# Side-chain changes in a minibinder against N-acetylglutamate synthase

The binder covers a surface of N-acetylglutamate synthase formed by the N-terminal segment, a nearby loop and one face of a helix.

Target sequence: MTIVTRRTILVPYTDYLESDFLMLNVCAKNRKHMNGPHTLATARRLFQSILSDSKFYAMAALDLRTRDYMGHIFIERKTEGEGEIGYIFDKQYWNKGIATEVLRAFIPDAVHTLGLKRLEANVDTDHASSIRLLSKLGFEQYGQAEDEHGPYYQFQSTFGVPESENSVHGSLSSPAYLDNSRHQALKTQTHK

Starting minibinder, 63 residues: MEVYLRNDDKDVEFTEEEKDIIINIPLELGKDFIFKYVNDDGEHFEIERDDDGKIWATRIDLL

Predicted starting complex, target first:
Amino acid sequence: MTIVTRRTILVPYTDYLESDFLMLNVCAKNRKHMNGPHTLATARRLFQSILSDSKFYAMAALDLRTRDYMGHIFIERKTEGEGEIGYIFDKQYWNKGIATEVLRAFIPDAVHTLGLKRLEANVDTDHASSIRLLSKLGFEQYGQAEDEHGPYYQFQSTFGVPESENSVHGSLSSPAYLDNSRHQALKTQTHK
Amino acid sequence: MEVYLRNDDKDVEFTEEEKDIIINIPLELGKDFIFKYVNDDGEHFEIERDDDGKIWATRIDLL
């Protein structure tokens, strides 16, 4: 469903948005904190996955007035009730509160639509603006890790979960609930 | 140029800028289009146009 904010309109992807998506993702500056630019071939394959693979829930952010393509927001679904969020905005839209405006609209709707209990986000330890953004959105750091692109913080937000004042009541079950199934992959890139 | 509230939600008041946004989207996207509007405070509304051309807003509580 289309989502409208003061400055933006969020729409599902269609074939008409391919050129914009490719241009966003082949730019080294836009992807500085997203493990670097994609090749055209890689960006095309990712775009086709966004259109066809149900593990992705993605929207394009467009300027409400001009319809100019501003950015890409997506959730990769993991195990039932869990997802990982990523977002990238073109450098011309940084430091204007656009990412905050978009994510405040997108996250509650996506959580409701997908039935999410937990949403995680991974952010490079030197990406201060994204760290501040995630904290403002109610995410909490729960860990830290490192991959071939450097160290990153692991953030999460939980939804529809009872307050954890006595969180031990769920620990009697199988260890499979502690599988740590997703702690890498998607990173976020914004400036505020 | 009015946006009508369902469920008599007296705490909701749209600014003139917000009314302009809410009213003009159905004109661009068609009369049967339903969309969500989210204000600067993160409040979500479902927006629809009825058969008489009136624009209705319903607050959605996602929490």

The binder's first strand pairs with the target backbone at Thr2 and Val4. Its first helix reaches target Val4, Arg6, Leu64 and Arg67, while its second strand and tail meet the target helix between Ala105 and His112.

All structures here are models, and every statement about binding is a prediction from the modelled interface, not a measurement. Each mutant is compared with the parent sequence, the best design up to that point.

## 1. D40W

Binder loop residue Asp40 forms a salt bridge with target Arg6 and lies near the like-charged target Glu101. With tryptophan here, computed binding goes down. The ring contacts target Arg6 and Arg7, and binder Glu17 now pairs with Arg6, but this apparently does not replace the aspartate's charge pairing.

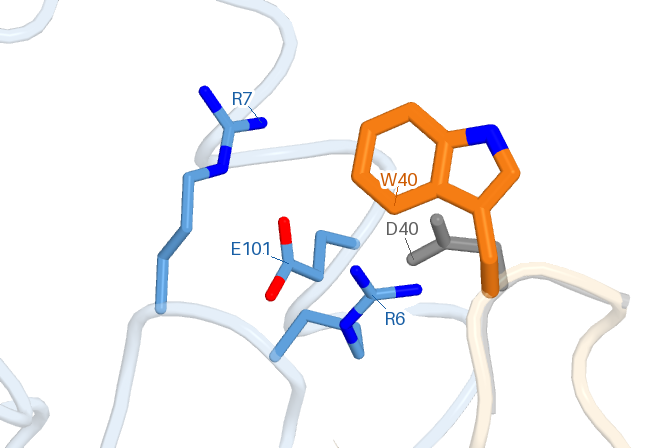
D40W with target Arg6, Arg7 and Glu101; in close-ups the old side chain is gray, the new one orange and target residues blue. These views use one predicted model apiece and draw its polar contacts as dashes; a bond that most other predictions lack is treated as absent in the text.

## 2. F33M

Phe33, in a binder loop, rests against target Thr2. Methionine is predicted to be tolerated, without enough gain to be kept. It has no lasting target contact, so the ring's contribution seems small or is offset by new contacts elsewhere.

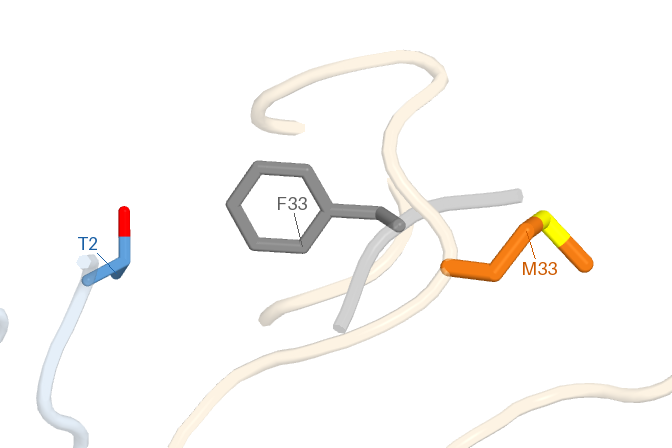
F33M beside target Thr2.

## 3. Y37M

Tyr37, on the binder's first strand, lies against target Val4 and Thr5. The mutant is predicted to bind far more weakly. Methionine only grazes Val4, suggesting that a broad, rigid ring covers this stretch better than a flexible chain.

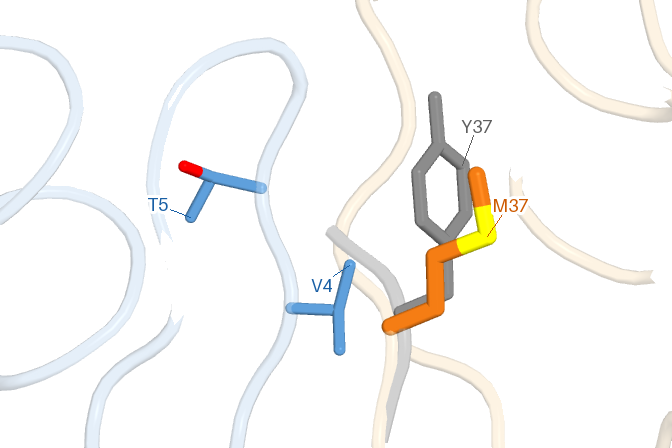
Y37M with target Val4 and Thr5.

## 4. I21R

Binder helix residue Ile21 contacts target Arg6 and Leu64. Arginine is predicted to impair binding. It keeps those contacts and hydrogen-bonds to the Arg6 backbone, but placing a positive charge beside a target arginine probably costs more than the bond returns.

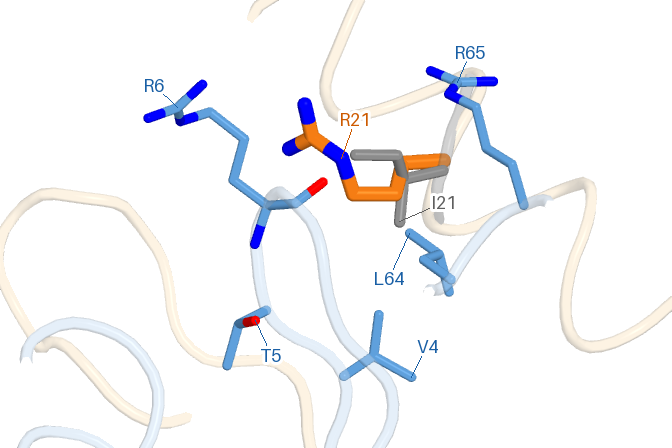
I21R with target Val4, Thr5, Arg6, Leu64 and Arg65.

## 5. I25Y

One helical turn along, binder Ile25 touches target Val4. Computed binding is essentially unchanged with tyrosine, and isoleucine stays. The ring also reaches target Thr2, Ile9, Leu64 and Arg67, so wider contact alone need not bring a gain.

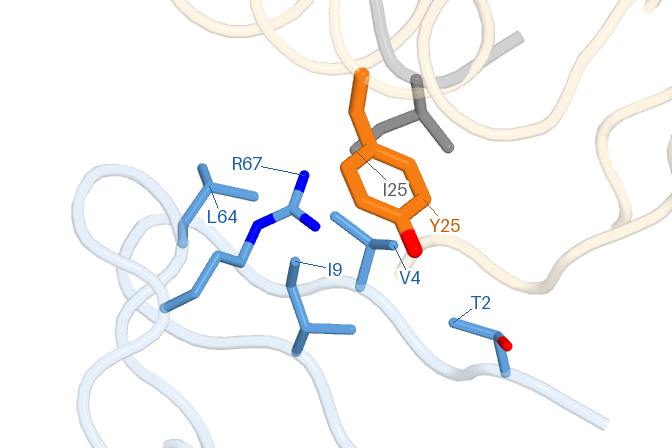
I25Y among target Thr2, Val4, Ile9, Leu64 and Arg67.

## 6. K36T

Lys36, on the binder's pairing strand, contacts target Met1 and Ile3, forms a salt bridge with Asp109, and makes backbone hydrogen bonds to Thr2 and Val4. Threonine is predicted to improve binding, and this mutant becomes the parent sequence.

The backbone bonds and Ile3 contact survive, although the salt bridge does not. Binder His44, Leu62 and Leu63 add contacts with target Ala105, Asp109 and Val111, respectively. Replacing lysine may let the binder settle against the target helix.

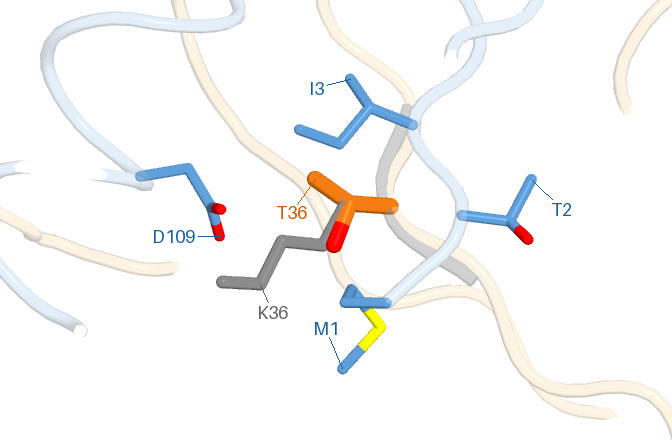
K36T with target Met1, Thr2, Ile3 and Asp109.

## 7. I21V

This change shortens binder Ile21, which sits against target Arg6 and Leu64. The modelled interaction gets weaker. Valine retains only Leu64, suggesting that the position needs isoleucine's reach as well as its lack of charge.

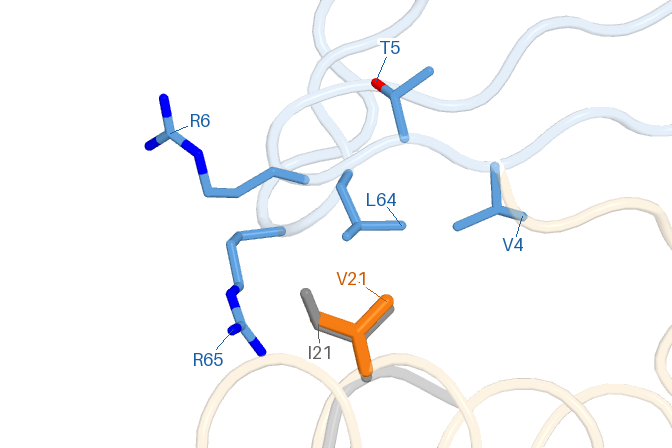
I21V with target Val4, Thr5, Arg6, Leu64 and Arg65.

## 8. P26F

Pro26 lies in the binder's first helix and has no persistent target contact. Phenylalanine is predicted to be advantageous and joins the parent sequence. It too stays clear of the target, so contacts do not explain the gain. Proline lacks the backbone NH that helices rely on, and removing it may steady this one.

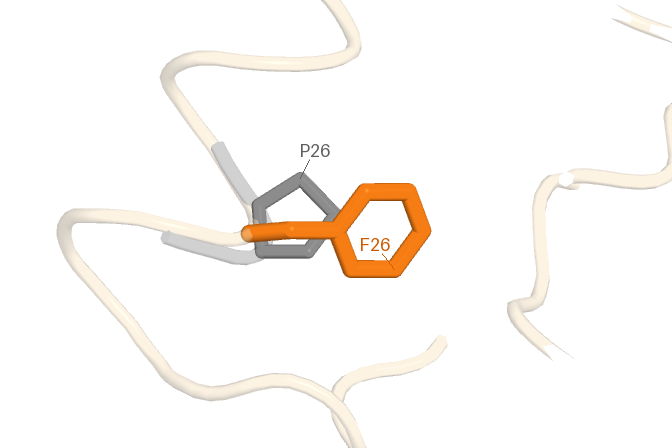
P26F, with no target residue close enough to be drawn.

## 9. E18D

Binder helix residue Glu18 makes no regular contact with the target. Aspartate leaves computed binding about level and is not kept. It forms a salt bridge with target Arg6, as does binder Glu17, while binder Tyr37 loses target Thr5. With binder Asp40 already pairing with Arg6, further acidic partners may add little.

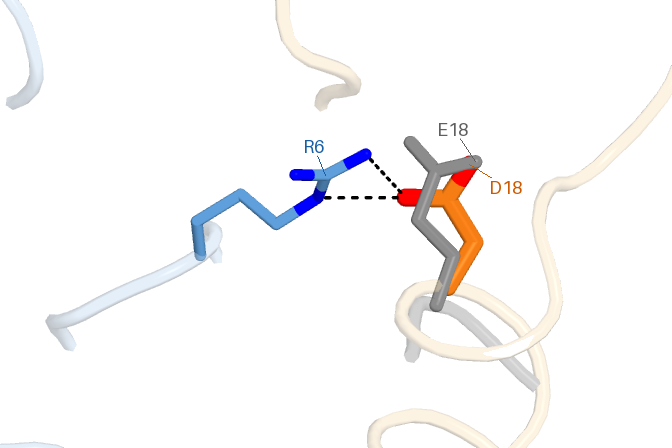
E18D beside target Arg6.

## 10. E17R, I25S and F35W

In the binder helix, Glu17 touches target Arg6 and Ile25 touches Val4; on the strand, Phe35 contacts target Thr2 and Val4. Together, the changes are predicted to be damaging. Arg17 only brushes Arg6, while Ser25 and Trp35 keep their predecessors' partners. Charge repulsion or poorer nonpolar packing could be responsible, but the effects cannot be separated.

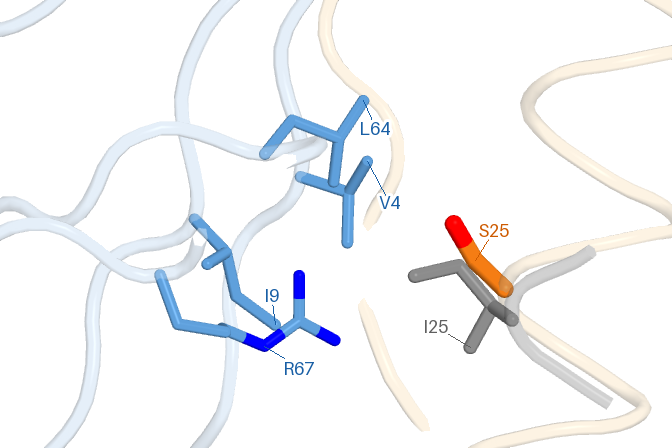
I25S with target Val4, Ile9, Leu64 and Arg67.

## 11. H44N

His44, on the binder's second strand, hydrogen-bonds to the backbone of target Ala105 and contacts both that residue and Pro108. Predicted binding holds steady with asparagine, and the parent sequence is retained. Asn44 has no consistent target contact, implying that histidine's interactions contribute little overall.

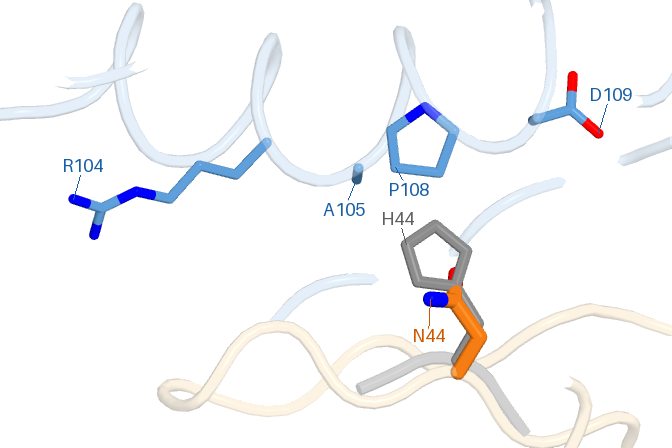
H44N with target Arg104, Ala105, Pro108 and Asp109.

## 12. L62Y

Leu62, in the binder's tail, lies against target Pro108, Asp109 and His112. The change is predicted to be tolerated but no better, so leucine remains. Tyrosine adds a hydrogen bond to Asp109, while binder Leu63 loses target Pro108, Val111 and Phe159. The gain and loss may cancel.

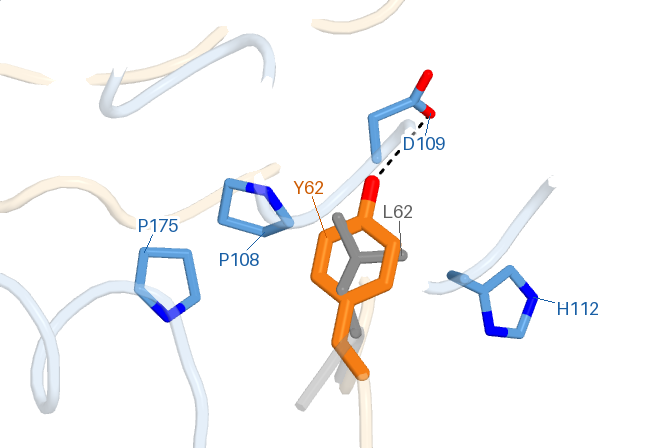
L62Y with target Pro108, Asp109, His112 and Pro175, the old binder laid onto the new pose.

## 13. L29A

Binder helix residue Leu29 makes only glancing contact with target Ile9. Alanine makes little difference to computed binding and is not adopted. The contact disappears, which suggests that it was worth little.

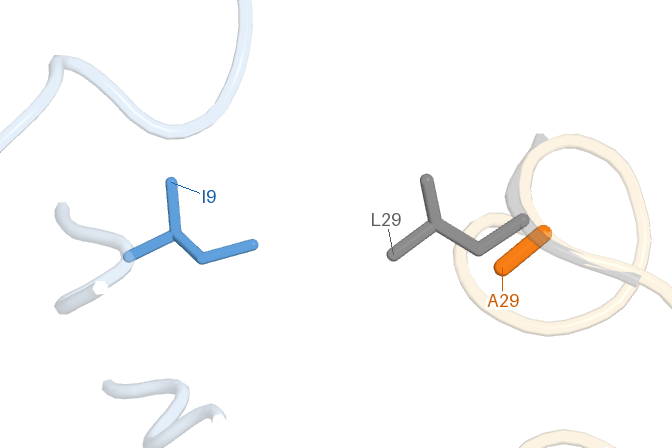
L29A beside target Ile9.

## 14. F35V

On the binder's first strand, Phe35 spans target Thr2 and Val4. With valine, computed binding goes down sharply. The smaller side chain reaches only Val4 and probably leaves a gap where the ring covered the target strand.

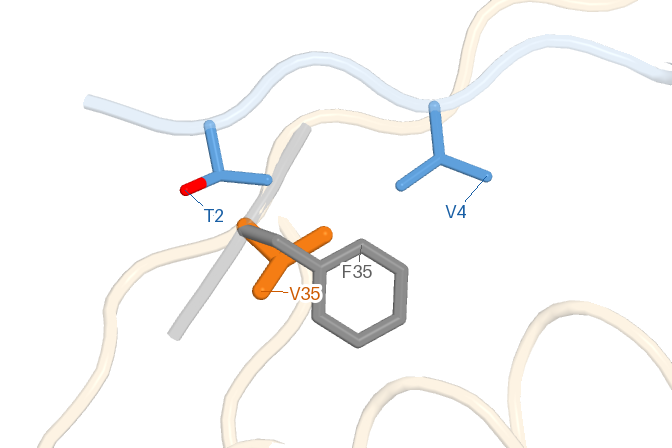
F35V with target Thr2 and Val4.

## 15. H44W

This mutant enlarges binder His44, which contacts target Ala105 and Pro108 and bonds to the Ala105 backbone. It is predicted to bind more weakly. Tryptophan additionally reaches target Ile3 and Asp109 but lacks the hydrogen bond, and binder Leu63 loses target Phe159. Since asparagine loses that bond without penalty, bulk is the likelier cause.

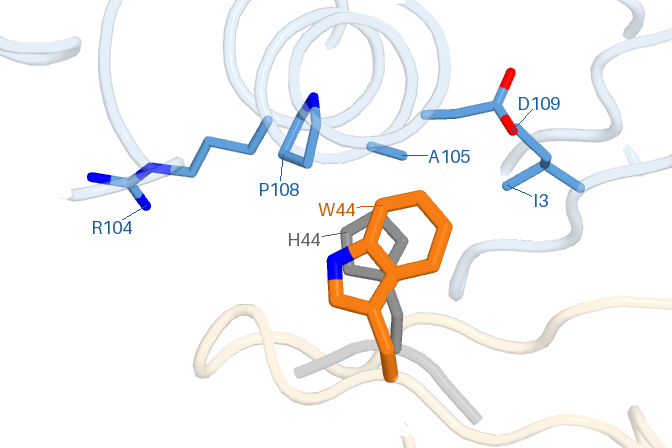
H44W with target Ile3, Arg104, Ala105, Pro108 and Asp109.

## 16. L29Y, T36Y and I60K

Binder Leu29 skims target Ile9, Thr36 contacts target Ile3 and bonds through its backbone to Thr2 and Val4, and loop residue Ile60 has no stable target contact. The mutant is predicted to bind more tightly and becomes the parent sequence.

Tyr29 rests against target Ile9 and hydrogen-bonds to Arg67. Tyr36 keeps the strand pairing and covers target Met1 as well as Ile3, while Lys60 stays off the interface. Either tyrosine could plausibly help, but no single change can be credited.

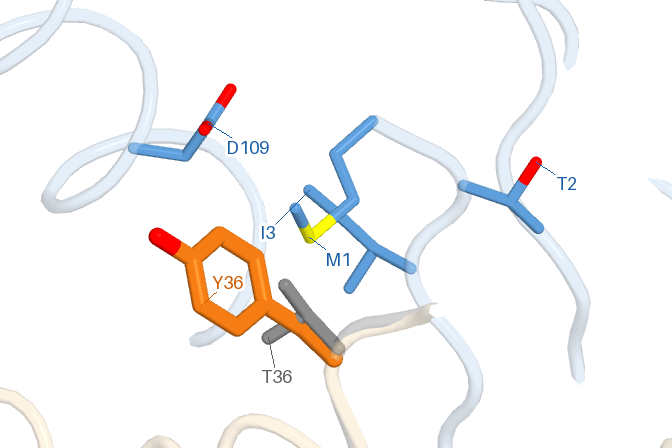
T36Y with target Met1, Thr2, Ile3 and Asp109.

## 17. I25F, Y29E and Y36V

Binder Ile25 touches target Val4, Tyr29 engages target Ile9 and Arg67, and Tyr36 covers target Met1 and Ile3 while pairing with Thr2 and Val4. The modelled interaction gets weaker, and the parent sequence stands.

Phe25 adds target Thr2 and Ile9, and Val36 keeps the same partners. Glu29 forms a salt bridge with target Arg67 but gives up Ile9. Losing the tyrosine rings may matter, although the individual effects are unresolved.

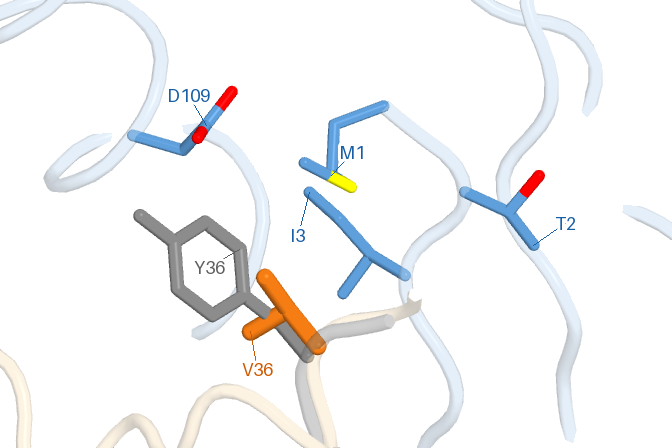
Y36V with target Met1, Thr2, Ile3 and Asp109.

## The best design

The best design comes from mutant 16 and carries P26F, L29Y, K36Y and I60K relative to the start. It is predicted to bind far more tightly than the starting design, with a confidently modelled interface.

Its sequence: MEVYLRNDDKDVEFTEEEKDIIINIFLEYGKDFIFYYVNDDGEHFEIERDDDGKIWATRKDLL

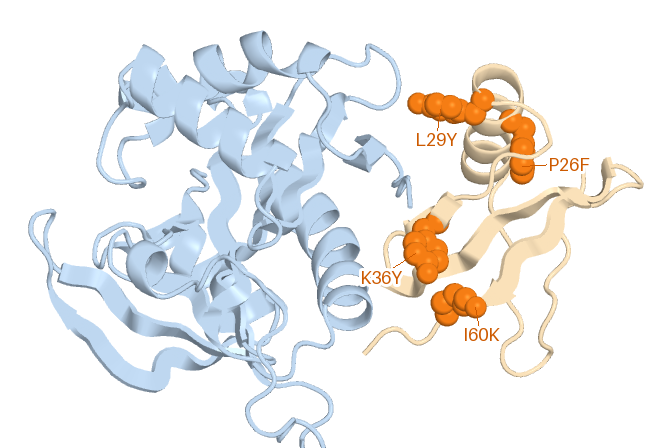
The whole final complex, with the target pale blue, the binder pale orange and side chains that differ from the start as orange spheres.

## What the predictions favor against this target

The predictions favor a binder strand that pairs with the backbone of target Thr2 and Val4 and carries aromatic rings at positions 35 and 37. Valine at 35 and methionine at 37 cause the largest losses in computed binding. Around target Arg6, the models prefer isoleucine at binder position 21 and aspartate at 40.

At binder position 36, threonine is favored over lysine despite the lost salt bridge. Tyrosines at 29 and 36 are supported only as part of a combined change. Binder positions 33, 44 and 62 each tolerate a substitution, and position 25 accepts tyrosine without benefit.

The features to avoid are proline at binder helix position 26, a positive or shortened side chain at 21, and tryptophan at 40 or 44. An extra contact, hydrogen bond or salt bridge does not by itself ensure tighter predicted binding.